The target is an SMI1/KNR4 family protein from Alteromonadales.

Target sequence: MSIIEEFESNGIECNLGANNWHVDHGTAAIYPPATDEMIEWACLEAKAEFPPALVSLLKSTNGCFFKKLTLFGIPVSLFEGKGLSRGQLQPQSITTANRAWRVNYKAPNEAVMVGSIQGWSENAGLFMLPSGLCVKINSSGISEPFQLTEKCRALAENA

Starting minibinder sequence: SDDDENREKIKELLSILEETLEIIINSIEVYVENGSNDPVILQFIPPIISQFFFYVKLLIDVINR

Co-folded model of the target and the binder:
Amino acid sequence: MSIIEEFESNGIECNLGANNWHVDHGTAAIYPPATDEMIEWACLEAKAEFPPALVSLLKSTNGCFFKKLTLFGIPVSLFEGKGLSRGQLQPQSITTANRAWRVNYKAPNEAVMVGSIQGWSENAGLFMLPSGLCVKINSSGISEPFQLTEKCRALAENA
Amino acid sequence: SDDDENREKIKELLSILEETLEIIINSIEVYVENGSNDPVILQFIPPIISQFFFYVKLLIDVINR
């Protein structure tokens, strides 16, 4: 089940940056799917191997914002080296975030930073393991693994 | 060496800041074109700006080493 299907099955409307008067109450902002070329480029740029679950996520939506959750994607402007996407918001960059993290910290082997959650410390990140399970990593350590879709459902239920 | 490593980190962080700033500018331009009719844009902008300032903090930390 894709993350979009998970949102919709819980009554969450997904929007490509449309009018969101209901976003704070249950709408997710999504992006057009990433292409295979964009994903291949992102793996090289981030110097990381993306788990199959991350590839599948990016092909469903190239980044996402829902309540306090931000999932990173691949900005077209960085991939193409050119300006704005025509009339659409660009996601926060997964390649930039992983490069930035590694400046001062070490990620666990093969973990990829895939997002952030508002309320976590600045030095905390949402990481995806090769298994497709996610963990929170900060200066205090690494959380127990969890399913990303279960986290999305929990955020949907807790306004 | 530590000096060479720090210069490499600074170069990387400058590239990171430029990339993030480009995304912020794009988001603001989309907001200017669509603003009052698309409140979702307003919810995107603060998190991206917050990420930019976190990267500035990383740069300051490297400079202060």
């Amino acid at each position: 089940m894709s993350i979009i299907e998970e949102f919709e099955s819980n009554g969450i409307e997904c929007n490509l940056g449309a009018n969101n008067w209901h976003v704070d109450h249950g709408t997710a902002a999504i992006y057009p799917p990433a292409t295979d070329e964009m994903i291949e480029w992102a793996c090289l740029e981030a110097k990381a191997e993306f788990p199959p679950a991350l590839v599948s996520l990016l092909k469903s939506t190239n980044g996402c914002f829902f309540k306090k959750l931000t999932l990173f994607g691949i900005p077209v402007s960085l991939f193409e080296g050119k300006g704005l996407s025509r009339g659409q918001l660009q996601p926060q960059s997964i390649t930039t975030a992983n490069r930035a993290w590694r400046v001062n910290y070490k990620a666990p082997n093969e973990a990829v930073m895939v997002g952030s959650i508002q309320g976590w410390s600045e030095n905390a990140g949402l990481f995806m393991l090769p298994s497709g399970l996610c963990v929170k990593i900060n200066s205090s350590g690494i959380s127990e693994p969890f399913q990303l879709t279960e986290k999305c459902r929990a955020l949907a239920e807790n306004a | 060496s530590d000096d060479d490593e720090n210069r490499e980190k600074i170069k990387e962080l400058l590239s990171i800041l430029e990339e993030t700033l480009e995304i912020i500018i794009n988001s603001i331009e989309v907001y200017v074109e669509n603003g009052s009719n698309d409140p979702v844009i307003l919810q995107f902008i603060p998190p991206i700006i917050s990420q930019f300032f976190f990267y500035v903090k990383l740069l300051i930390d490297v400079i202060n080493r």

Every structure and every change in binding described here came from computation, not experiment.

## Variant 1

The substitutions V62->T/R65->T altered the binder's C-terminal end, where V62 grazed target V103 and N104, and R65 grazed N104. The variant ranked lower than its parent, the best design so far. T62 remained marginal, T65 made no lasting contact, and binder K9 lost a hydrogen bond to the target's V103 backbone. These peripheral changes offered no clear explanation.

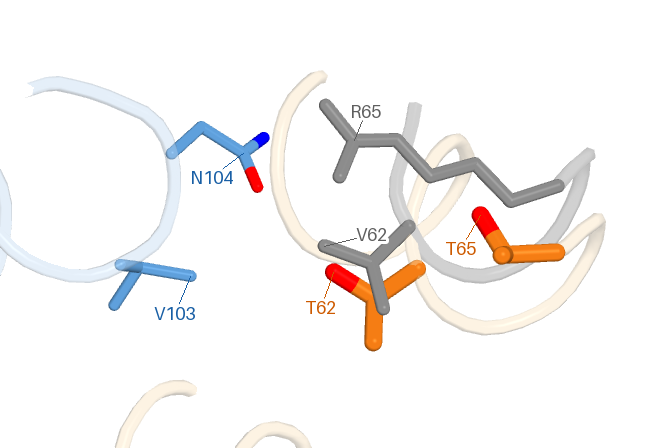
V62->T/R65->T near target V103 and N104, with old side chains gray, new ones orange and target residues blue. These views use one predicted model apiece and draw its polar contacts as dashes; only those that persist from model to model count as bonds in the text.

## Variant 2

E19->I/F44->W/R65->Q changed both helices and the tail. In helix 1, E19 had touched target L78, hydrogen-bonded to T96 and formed a salt bridge with R99, despite the like-charged E45 nearby. In helix 2, F44 had rested against target A29, F65 and L89.

The combination was predicted to impair binding. W44 additionally reached target W21 and Q65 hydrogen-bonded to N104, but I19 made only nonpolar contacts, with L78 and T96. Losing the salt bridge may have outweighed the gains.

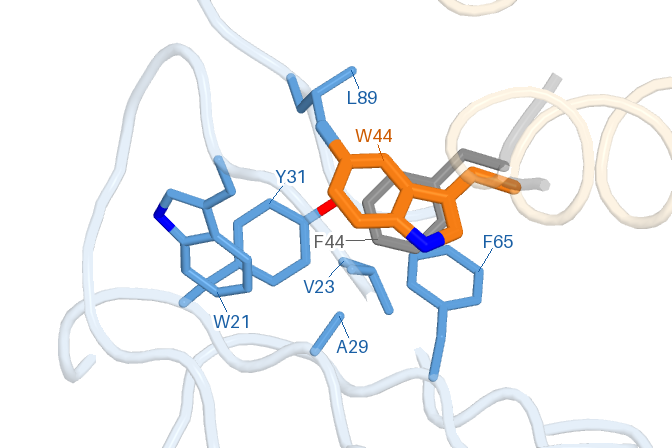
F44->W among target W21, A29, F65 and L89.

## Variant 3

V40->A/Y55->W replaced two helix 2 residues: V40, which lay against target V23, and Y55, which lay against target A100. This variant ranked far lower and could not be placed reliably on the target. Alanine may have given up useful surface, or tryptophan may have been too bulky, but the effects could not be separated.

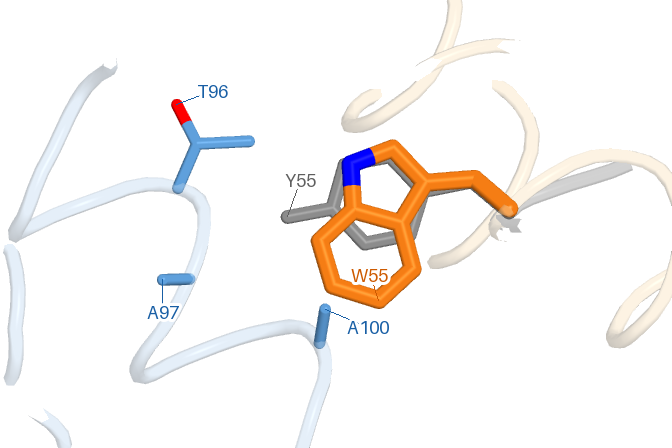
Y55->W near target T96, A97 and A100.

## Variant 4

S15->K replaced a helix 1 serine that hydrogen-bonded to target R99. Predicted binding was essentially unchanged, and the parent was retained. K15 formed a salt bridge with target E45 but also brought its positive charge close to R99, so attraction and repulsion probably cancelled.

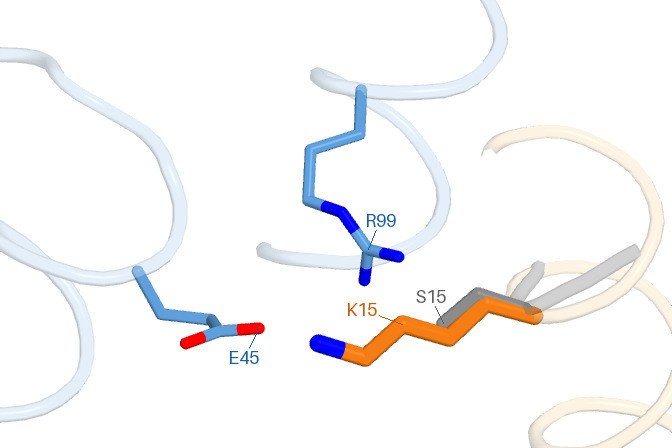
S15->K with target E45 and R99.

## Variant 5

Y55->V changed only the tyrosine lying against target A100. The result was expected to be a much weaker binder. V55 scarcely reached A100, and although binder P47 gained contact with target F65, helix 1 lost contacts with T96, R99 and V103. Tyrosine's size and shape probably helped seat the whole binder, a reading consistent with the earlier tryptophan variant.

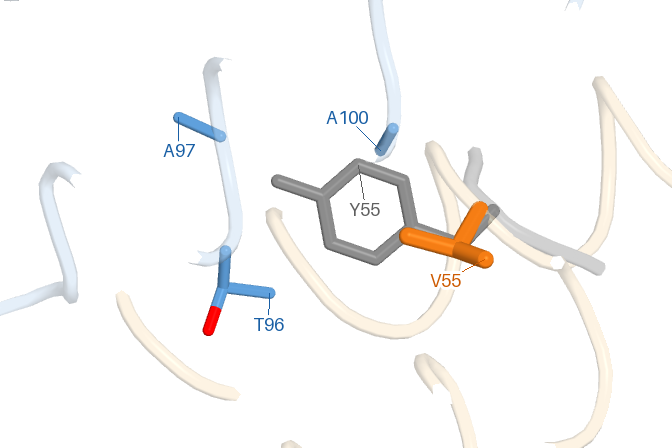
Y55->V near target T96, A97 and A100.

## Variant 6

E22->D/F44->L/L58->R came next. Binder E22 had skimmed target S77, L78, K82 and G83, F44 had met A29, F65 and L89, and L58 had nestled against A100, N104 and Y105.

The variant ranked below the parent. D22 had no persistent contact, L44 exchanged target A29 and L89 for W21, and R58 hydrogen-bonded to Y105 but left A100. Poorer nonpolar contact could have been responsible, though no single substitution could be blamed.

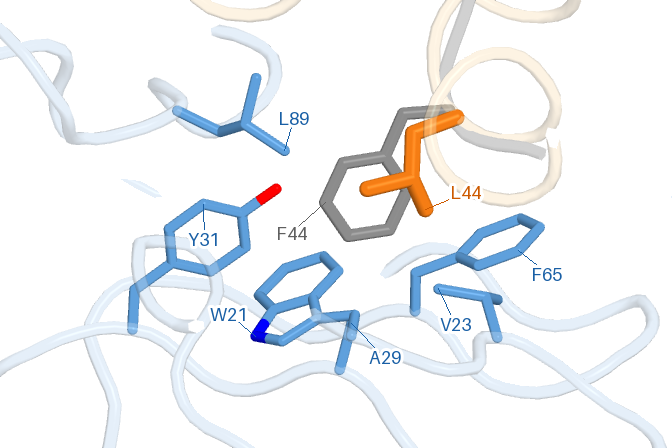
F44->L among target W21, A29, F65 and L89.

## Variant 7

P39->V replaced a proline at the start of helix 2 that had no stable contact with the target. It was predicted to impair binding. Valine made no such contact either, yet binder N26 lost touch with target L84, and binder F54 with target E122. Proline often suits a helix's first turn, so the effect may have come through the binder's own shape.

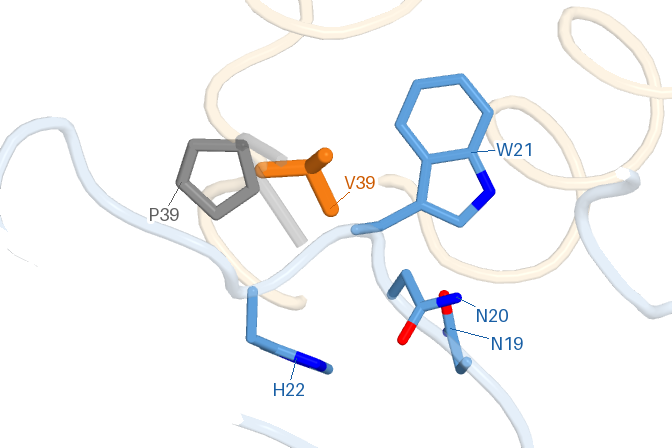
P39->V near target N19, N20, W21 and H22.

## Variant 8

F54->W/L58->Y/D61->A altered the far end of helix 2. F54 had contacted target E122 and N123, L58 had contacted A100, N104 and Y105, and D61 had just brushed N104.

The variant ranked level with the parent and was not kept. W54 retained only E122, Y58 kept A100 and Y105 while making a backbone hydrogen bond with N104, and A61 stayed marginal. This region apparently accommodated larger rings without net benefit.

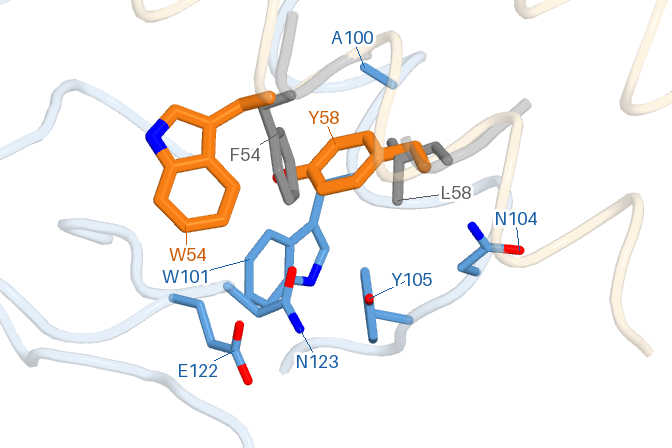
L58->Y/F54->W near target A100, N104, Y105, E122 and N123.

## Variant 9

Q43->L exchanged a helix 2 glutamine that leaned on target F65. A weaker binder was expected from this substitution. L43 hardly met F65, and the parent's contact between binder F54 and target E122 disappeared, despite gains elsewhere. Leucine's branched shape perhaps reached the ring less well than a longer, polar-tipped side chain.

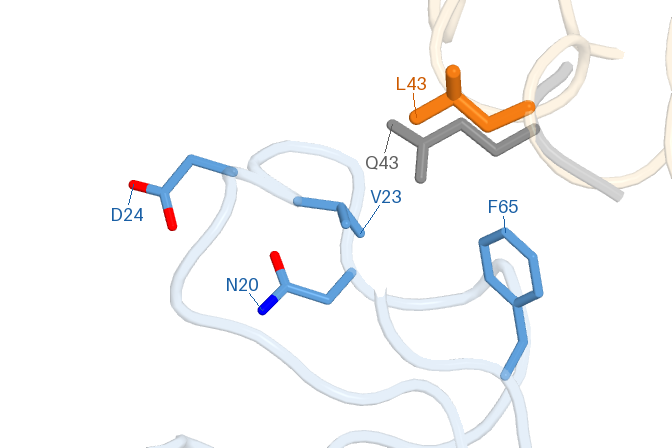
Q43->L near target V23, D24 and F65.

## Variant 10

L13->E/I16->V/S27->N ran along helix 1. L13 had touched target V103, I16 had lain across T96, R99 and A100, and S27 had only grazed L89.

Predicted binding stayed about the same, so the parent stood. E13 traded V103 for a hydrogen bond to target N104, and V16 kept the same partners. N27 settled against target L89 and hydrogen-bonded to the Q90 backbone. Gains there might have been offset by reduced hydrophobic surface at binder positions 13 and 16.

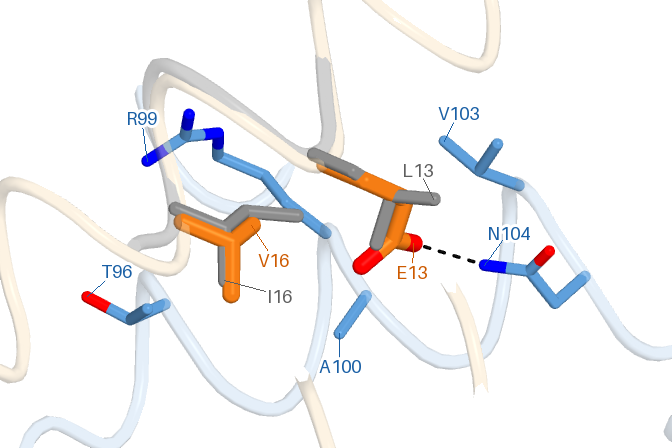
I16->V/L13->E near target T96, R99, A100, V103 and N104.

## Variant 11

E19->S/L58->Y/D61->H replaced the glutamate paired with target R99, the leucine against target A100, N104 and Y105, and the aspartate at the edge of N104. Binding was predicted to be greatly impaired, and no trustworthy arrangement of the complex emerged. Because Y58 had been tolerated in variant 8, suspicion fell on the removal of E19, although H61 could also have contributed.

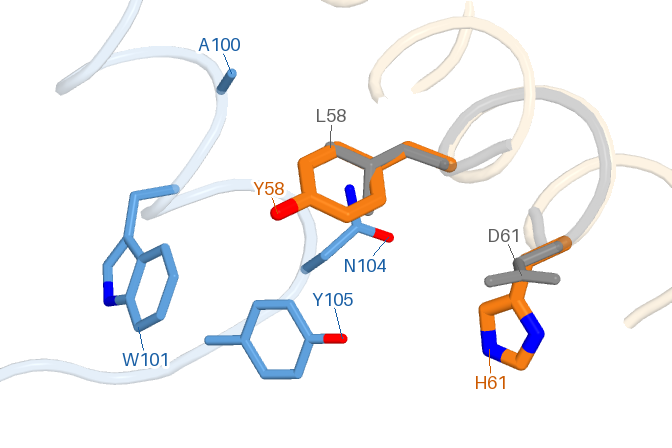
L58->Y/D61->H near target A100, W101, N104 and Y105.

## Variant 12

I23->L/S27->N changed neighboring turns of helix 1, where I23 touched target P75 and S27 lay at the fringe of target L89. The variant ranked higher and became the new parent.

L23 kept P75 and added target L78 and Q90, while N27 again met L89 and hydrogen-bonded to the Q90 backbone. Leucine's different branching and asparagine's amide plausibly fitted this target loop better, though neither was tested alone. Binder K9 lost its hydrogen bond to V103 here too, suggesting that bond was dispensable.

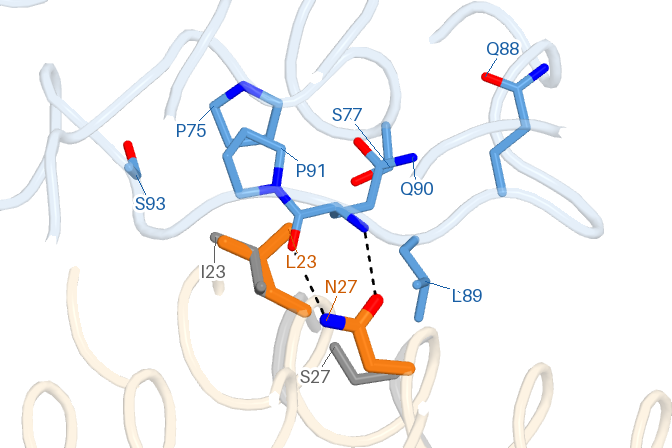
I23->L/S27->N near target P75, L89 and Q90.

## Variant 13

E19->K/L23->W/Q51->E touched the middle of both helices. E19 had been paired with target R99, L23 had fitted against P75, L78 and Q90, and Q51 had contacted Q92 and hydrogen-bonded to the S93 backbone.

This variant ranked far below the parent, with its position on the target left uncertain. Lysine could have repelled R99, tryptophan could have crowded the leucine's site, and the charge on E51 may have added to the cost.

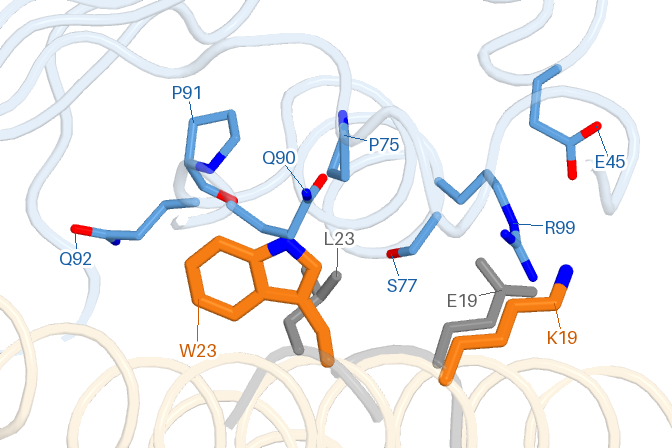
L23->W/E19->K, laid onto the parent's pose, near target E45, P75, Q90 and R99.

## Variant 14

P47->R replaced a proline within helix 2 that touched target Q92 and made a backbone hydrogen bond with it. The substitution was predicted to improve binding and was carried forward.

R47 stretched along target F65 and hydrogen-bonded to T70, Q118 and the K67 backbone, although binder Y55 lost hydrogen bonds to target T96 and A97. Arginine's long stem and hydrogen-bond donors probably suited an aromatic surface bordered by polar groups. Removing a proline may also have relieved strain in the helix.

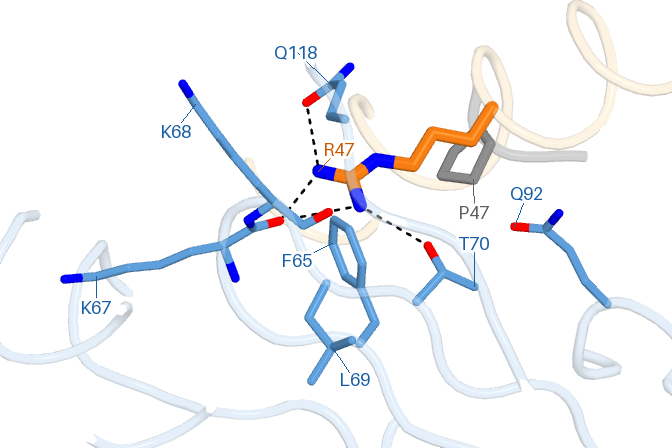
P47->R among target F65, K67, T70, Q92 and Q118.

## Variant 15

V30->L lengthened a helix 1 side chain that sat against target W21, G87, Q88 and L89. The variant was expected to be a weaker binder. L30 no longer met W21, binder R47 lost its hydrogen bond to target Q118, and binder F54 left target Y105. The larger residue may have nudged the binder out of register.

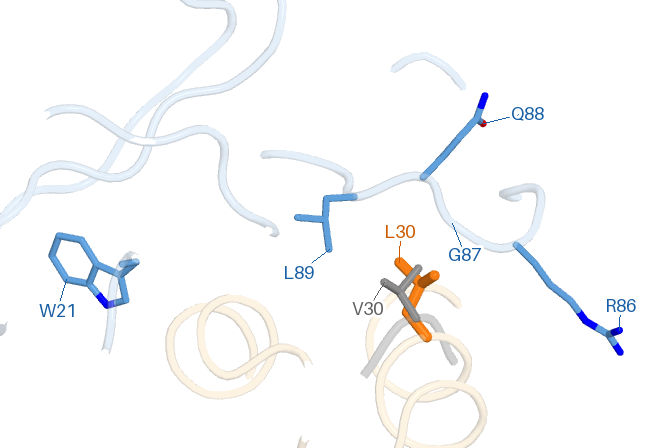
V30->L near target W21, G87, Q88 and L89.

## Variant 16

S15->E/Q51->D introduced acids in place of S15, which hydrogen-bonded to target R99, and Q51, which hydrogen-bonded to target Q92. The pair ranked lower. E15 formed a salt bridge with R99 and D51 still bonded to Q92, so these contacts did not explain the drop. Possibly R99 already had enough acidic partners, or a charge at binder position 51 was costly to bury.

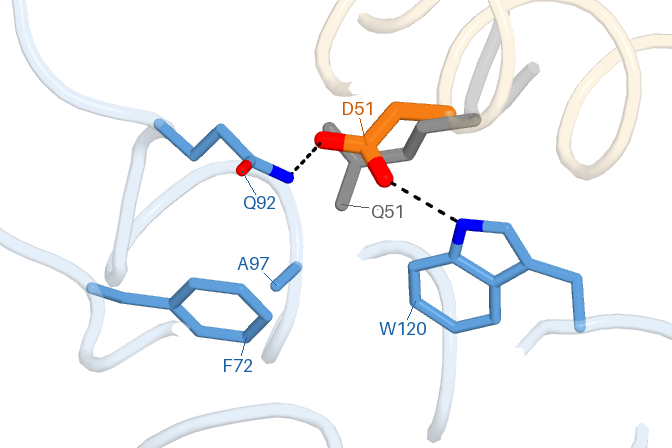
Q51->D near target F72, Q92, A97 and W120.

## Variant 17

E22->H/Q43->E/F44->Q altered both helices. In the current parent, E22 touched target K82, while Q43 and F44 both rested on target F65. Together the substitutions were predicted to improve binding, and they were kept.

H22 lay against target S77, L78, G83 and L84, hydrogen-bonding to S77 and the G83 backbone. E43 retained F65, while Q44 contacted F65 and L89 and hydrogen-bonded to target Y31. Histidine and glutamine can each combine close contact with hydrogen bonding, which probably suited these partly polar sites, but their separate contributions remained unknown.

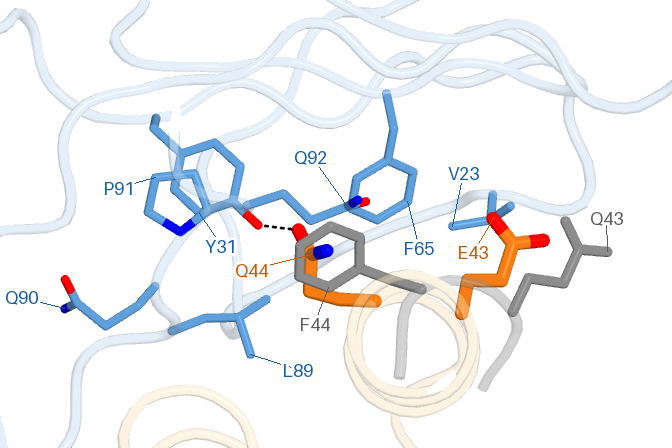
F44->Q/Q43->E near target Y31, F65 and L89.

## The final design and what the target favors

Variant 17 was the best design overall, carrying E22->H/I23->L/S27->N/Q43->E/F44->Q/P47->R. It ranked far higher than the starting design, and its interface was predicted with confidence.

Final sequence: SDDDENREKIKELLSILEETLHLIINNIEVYVENGSNDPVILEQIPRIISQFFFYVKLLIDVINR

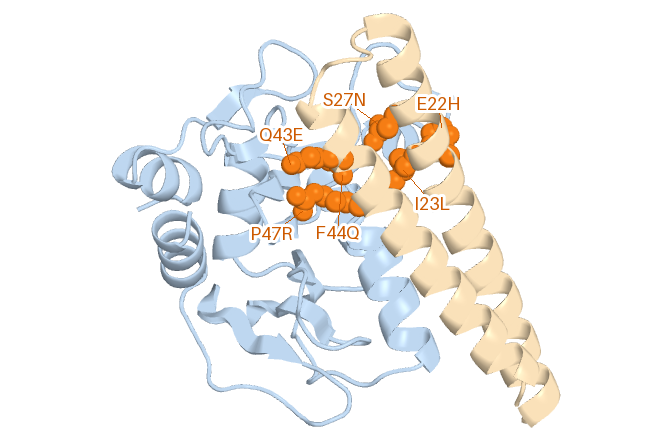
The whole final complex, with the target pale blue, the binder pale orange and side chains that differ from the start as orange spheres.

Against the target helix bearing T96, R99, A100 and V103, the predictions favored keeping binder Y55, flanked by hydrophobic I16 and L58, and an acidic E19 beside R99. Along the target stretch from P75 to Q90, they favored binder L23 and compact V30 for shape, with H22 and N27 hydrogen-bonding to the target's backbone. Around target F65, they favored long side chains with polar ends: binder R47, supported by a single substitution, and E43 and Q44, supported only in combination.

The predictions argued against valine for binder Y55 or P39, and leucine for V30 or Q43. Every variant that replaced E19 or made Q51 acidic also ranked lower, though always alongside other substitutions. Added charge at position 15 and larger rings at 54 and 58 brought no predicted benefit in the variants tried.